Researcher: An aspartate flanked by hydrophobic side chains marks this site on the Clostridium branched-chain amino acid ABC transporter substrate-binding protein. The binder is an antibody Fv, numbered sequentially along each chain.

Target: MAVSDKDKIDSIGTDSGFGNIILTIDDDLSWRNEYDHLNILQDKINSYLEFIDNGELYKNYPDAEGKRIEILINFKNGITPKCQAYLNRVRNKLIILGINVVYNIED

Starting Fv: VH: EVQLVQSGAEVKKPGSSVKVSCKASGYGANKGIIHWVRQAPGQGLEWIGEIELIYGTTKYNQKFKDRATLTVDKSTSTAYMELSSLRSEDTAVYYCARQFFLLFIAVHGVWGQGTLVTVSS VL: DIQMTQSPSSVSASVGDRVTITCKASQSIGTNLAWYQQKPGKSPKLLIYKNGNRASGVPSRFSDSGSGTDFTLTISSLQPEDFATYFCQQFYSDPLTFGGGTKVEIK

Modeller: Every structure and binding verdict here is predicted from a modelled interface, not measured.

Researcher: Heavy-chain L102 rests against target N46. What does L102T do?

Modeller: It is predicted to be neutral, so the start remains the incumbent. Threonine only grazes target N46 and L49, suggesting that leucine's contact contributes little.

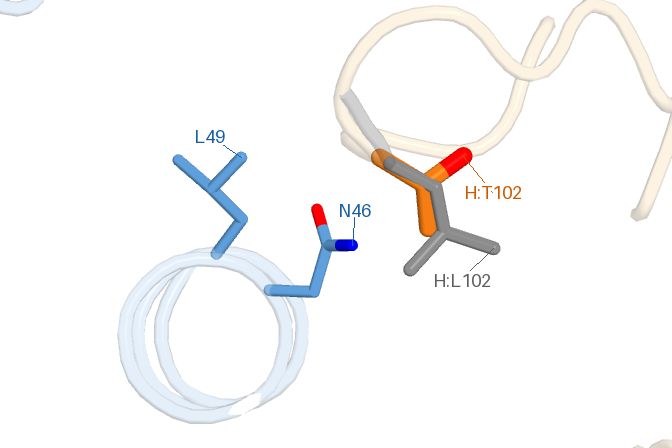
Heavy-chain L102T, with the old side chain gray, the new one orange, and target N46 and L49 blue. Dashes in these pictures mark polar contacts in a single prediction; some don't hold up in repeat predictions, and the text doesn't count them.

Researcher: Heavy-chain F101 contacts target I52, D53, L97 and I99, and its backbone hydrogen-bonds to D53. What about F101L?

Modeller: The prediction is essentially unchanged, and phenylalanine stays. Leucine keeps those contacts and adds target L49, while heavy-chain E52 gains target L97 and heavy-chain L103 gains target L49. Either hydrophobic residue apparently serves in this background.

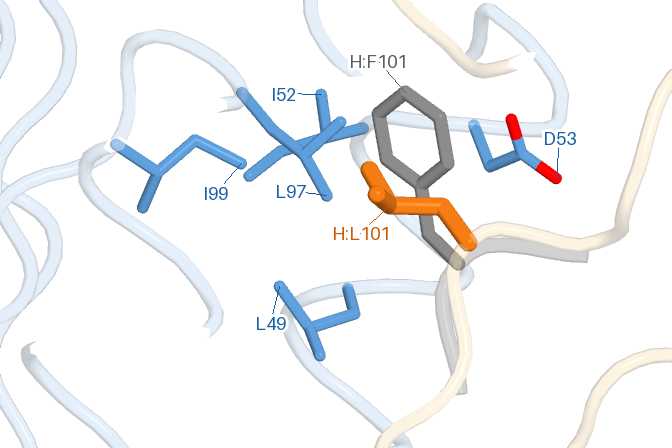
Heavy-chain F101L among target L49, I52, D53, L97 and I99.

Researcher: Heavy-chain R98 forms a salt bridge with target D53. How does R98K fare?

Modeller: It comes out behind in the prediction, with no reliable pose. Lysine keeps the charge, so arginine's reach and hydrogen-bonding geometry may matter.

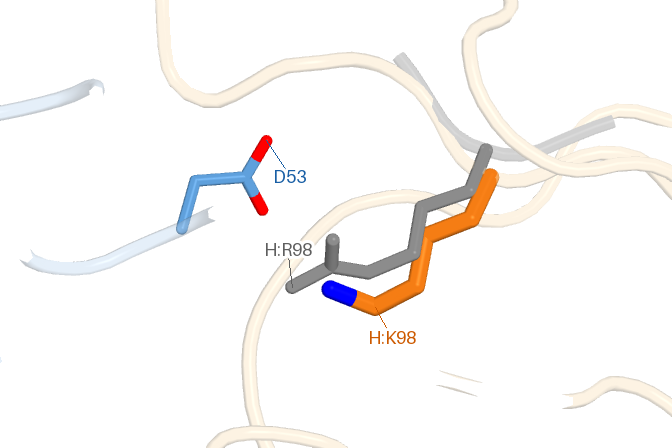
Heavy-chain R98K beside target D53.

Researcher: Heavy-chain L103 nestles against target I45, V90 and L94, with a backbone hydrogen bond to N46. And L103T?

Modeller: That is predicted to destabilize the complex greatly. Its placement is uncertain, but threonine is probably too short and polar for this hydrophobic pocket.

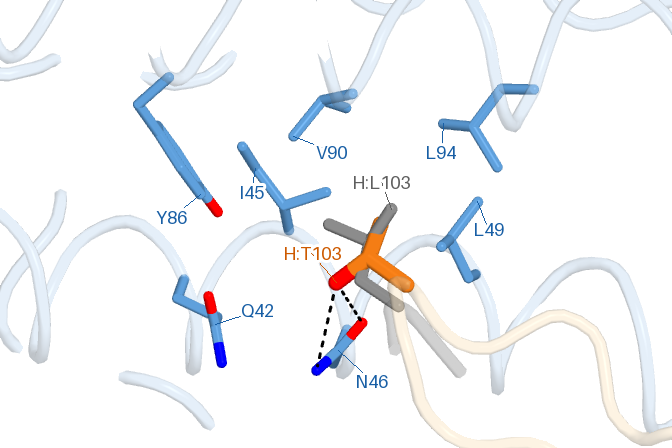
Heavy-chain L103T near target I45, N46, V90 and L94.

Researcher: Heavy-chain I54 leans on target L97. What happens with I54E?

Modeller: The predicted effect is negative. No dependable pose emerges, though a carboxylate would plausibly be costly beside an oily leucine.

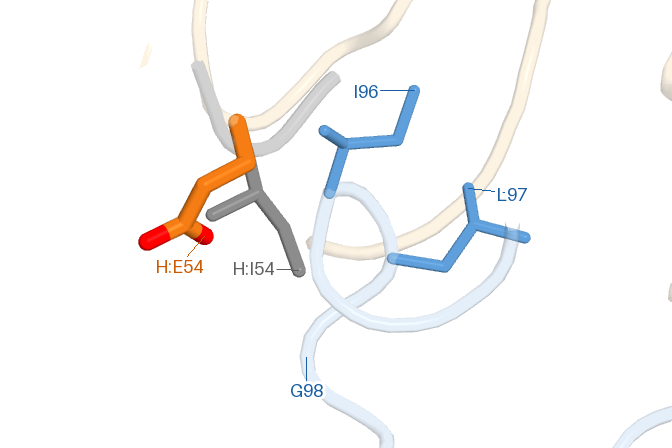
Heavy-chain I54E with target I96, L97 and G98.

Researcher: What about heavy-chain L103K, where leucine meets target I45, V90 and L94?

Modeller: It is computed to be strongly unfavorable, and the new contacts are unresolved. Lysine has length, but would likely bury an unpaired charge.

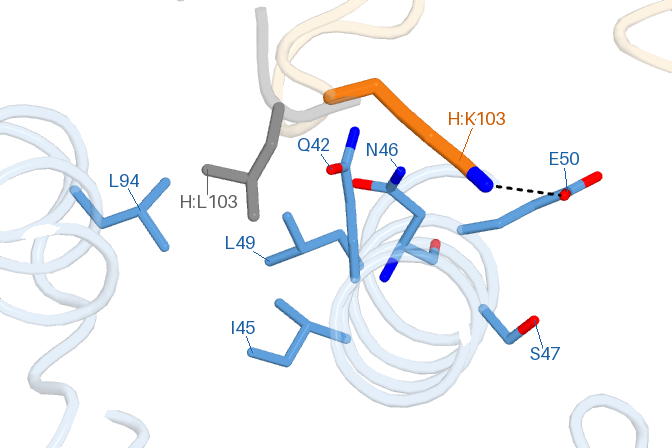
Heavy-chain L103K near target I45, N46, L49 and L94.

Researcher: Heavy-chain K31 only brushes target Y58, I69 and L97. What follows from K31S?

Modeller: This step is predicted to be deleterious. With such faint original contacts and no trustworthy new pose, the cause is unclear.

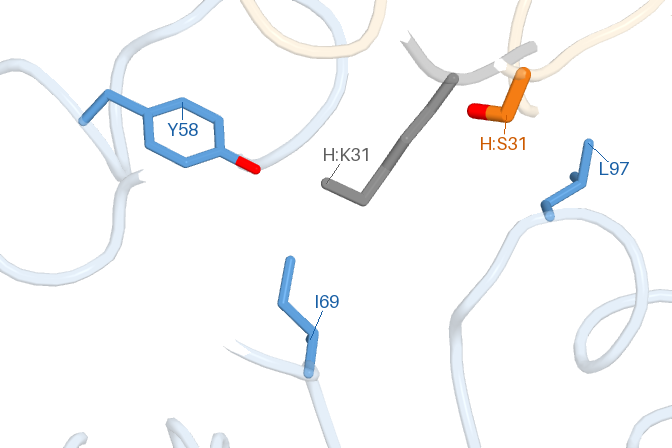
Heavy-chain K31S with target Y58, I69 and L97.

Researcher: And heavy-chain L103Q, in the pocket lined by target I45, V90 and L94?

Modeller: It comes out far behind in the prediction, again without a settled pose. Glutamine is uncharged and near leucine's size, so polarity looks like the problem all three replacements share.

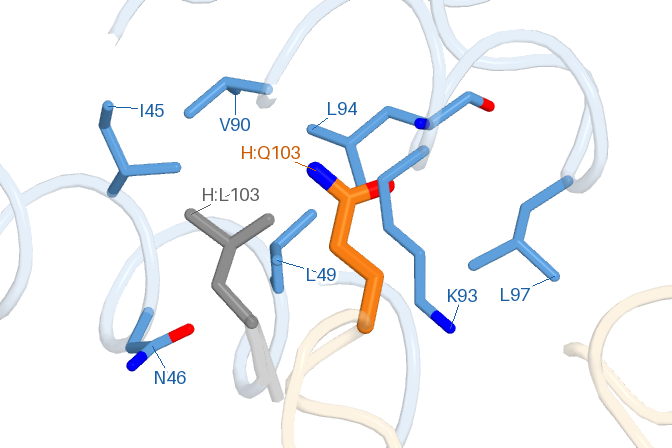
Heavy-chain L103Q, laid onto the earlier design's pose, near target I45, V90 and L94.

Researcher: Heavy-chain Y55 touches target I96, and heavy-chain F101 covers the patch around target I52 and I99. What does Y55M/F101K do?

Modeller: The predicted effect is strongly negative, and the geometry is uncertain. Putting a charge on that hydrophobic patch is a plausible cause, but neither replacement is isolated.

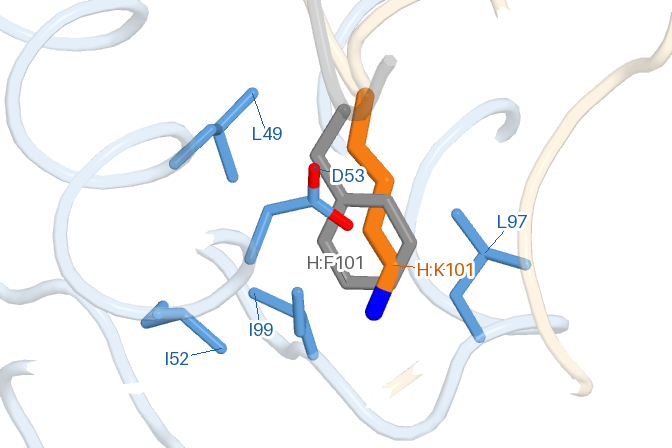
Heavy-chain F101K among target L49, I52, D53, L97 and I99.

Researcher: Back at heavy-chain I54, against target L97, how does I54L compare?

Modeller: It is computed to be favorable and becomes the incumbent. Leucine merely skims target I96, L97 and G98, so the contacts do not explain the gain.

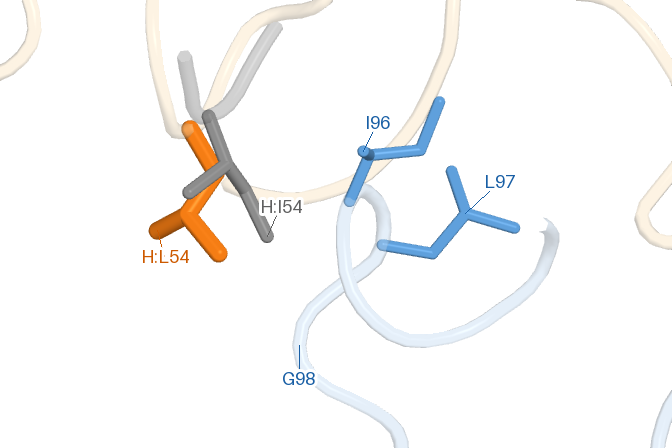
Heavy-chain I54L with target I96, L97 and G98.

Researcher: Heavy-chain E52 lies against target I96. What about E52V?

Modeller: It is predicted to stabilize the complex greatly and is carried forward with I54L. Valine keeps that contact, and heavy-chain L54 now settles onto target L97. Removing a charge from this nonpolar surface probably lowers the cost of shedding water.

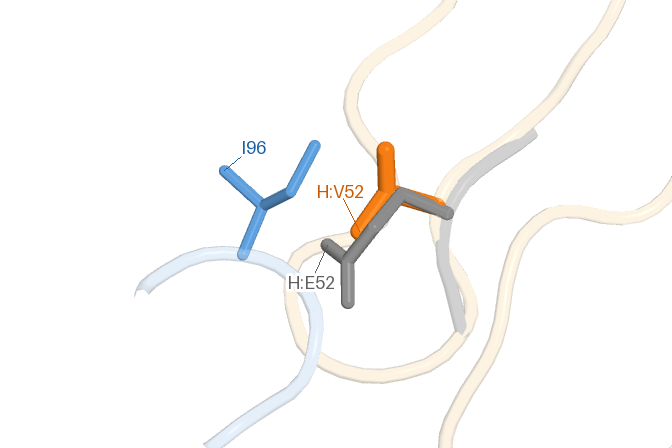
Heavy-chain E52V beside target I96.

Researcher: In this incumbent, heavy-chain Y27 contacts target Y58 and E65. And Y27N?

Modeller: The two come out about level in the prediction, so tyrosine stays. Asparagine still meets target Y58 and hydrogen-bonds to E65, perhaps offsetting the lost ring.

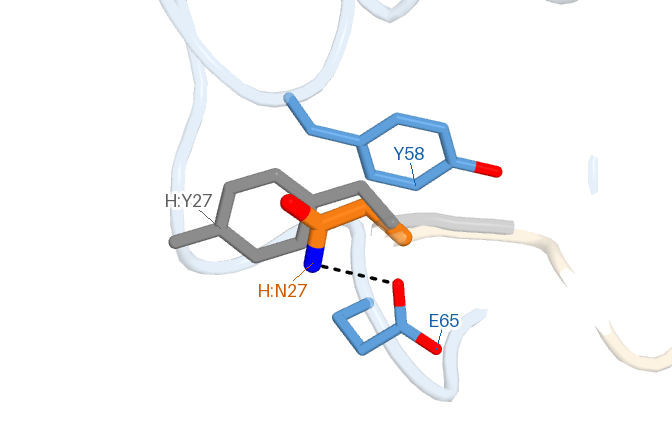
Heavy-chain Y27N with target Y58 and E65.

Researcher: The backbone of heavy-chain G28 hydrogen-bonds to target E65. What does G28R do?

Modeller: It is predicted to be highly deleterious. Arginine reaches target I52, Y58 and I69 and hydrogen-bonds to the backbone of L97. However, the E65 bond disappears, and heavy-chain F101 loses target L49 and I52. The added bulk seems to disrupt existing packing.

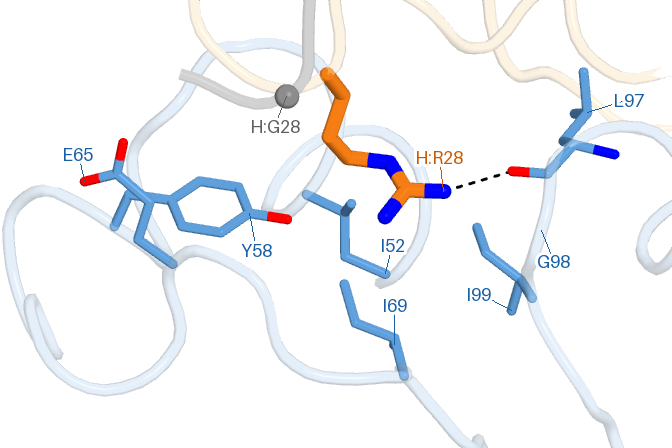
Heavy-chain G28R near target I52, Y58, E65, I69 and L97.

Researcher: Heavy-chain F100 hardly reaches target D53, and heavy-chain A106 has no consistent target contact. What about F100R/A106R?

Modeller: The pair is predicted to be beneficial and joins the incumbent. Heavy-chain R100 forms a salt bridge with target E50, while heavy-chain R106 finds no lasting target partner. Positive charge may suit this acidic helix, though the credit cannot be divided.

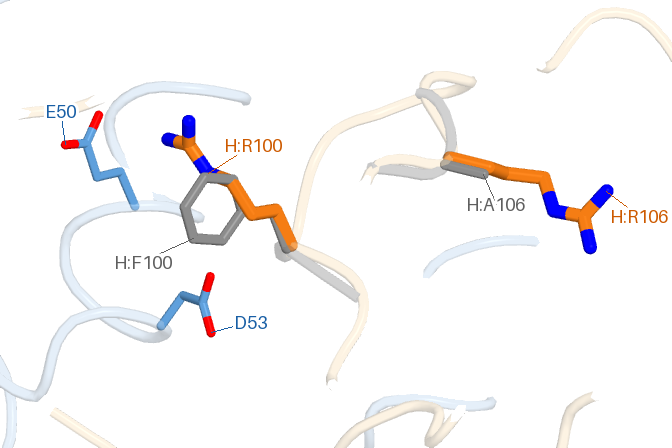
Heavy-chain F100R/A106R with target E50 and D53.

Researcher: Heavy-chain F101 now contacts target L49, I52, D53, L97 and I99. How does F101L fare here?

Modeller: It is computed to be unfavorable. Leucine keeps the backbone hydrogen bond but loses target L97, and heavy-chain K31 loses its packing against target I69 and L97. The same replacement is neutral in the starting design, so the ring's value apparently depends on its surroundings.

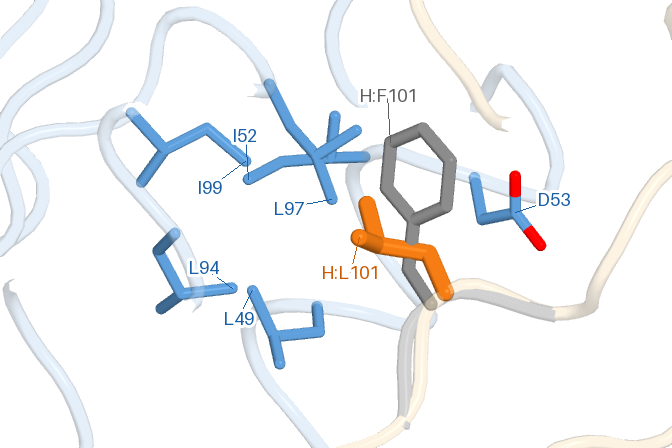
Heavy-chain F101L near target L49, I52, D53, L97 and I99.

Researcher: With heavy-chain K31 on target I69 and L97, and heavy-chain F101 on that same patch, what does K31L/F101L do?

Modeller: It comes out far behind the incumbent in the prediction. Heavy-chain L101 retains phenylalanine's contacts and heavy-chain R100 gains a salt bridge with target D53, but heavy-chain L31 only grazes target I52, Y58, I69 and L97. Since F101L alone costs less, K31L likely adds harm, perhaps by removing lysine's long, flexible stem.

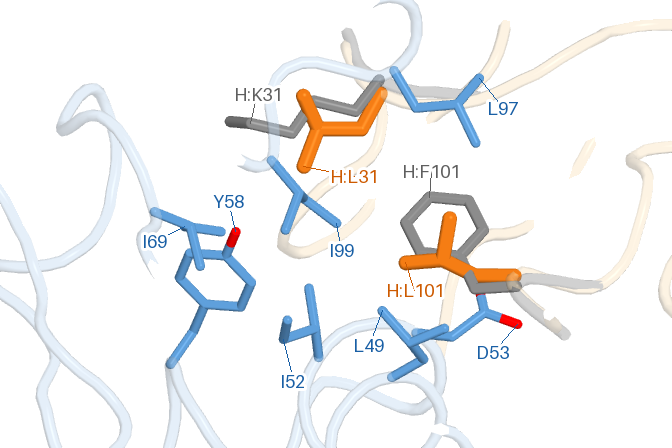
Heavy-chain K31L/F101L near target I52, D53, Y58, I69 and L97.

Researcher: Which design ranks highest overall?

Modeller: The one carrying heavy-chain E52V/I54L/F100R/A106R, with the light-chain sequence unchanged. It comes out far ahead of the start in the prediction, with a confidently modelled interface.

Final Fv: VH: EVQLVQSGAEVKKPGSSVKVSCKASGYGANKGIIHWVRQAPGQGLEWIGEIVLLYGTTKYNQKFKDRATLTVDKSTSTAYMELSSLRSEDTAVYYCARQRFLLFIRVHGVWGQGTLVTVSS VL: DIQMTQSPSSVSASVGDRVTITCKASQSIGTNLAWYQQKPGKSPKLLIYKNGNRASGVPSRFSDSGSGTDFTLTISSLQPEDFATYFCQQFYSDPLTFGGGTKVEIK

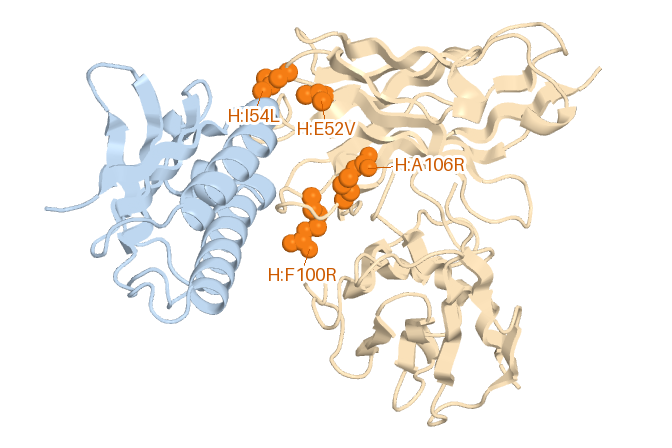
The final complex, with the target pale blue, the binder pale orange and side chains that differ from the start as orange spheres.

Researcher: What does this target want from a binder?

Modeller: The predictions favor a hydrophobic core supplied by CDR-H3. Heavy-chain L103 sits against target I45, L49, V90 and L94, and the ring of heavy-chain F101 spans target L49, I52, L97 and I99. Their backbones hydrogen-bond to target N46 and D53, respectively. Heavy-chain F104 also meets target Q42, R89 and K93, though no step probes it.

Around that core, they favor arginines at heavy-chain 98 and probably 100, facing target D53 and E50, and aliphatic residues at heavy-chain 52 and 54, over target I96 and L97. Lysine is preferred at heavy-chain 31, while heavy-chain 27 and 102 each tolerate a smaller polar residue. They disfavor polar side chains at heavy-chain 103, glutamate at 52 or 54, and a bulky arginine in place of glycine at 28.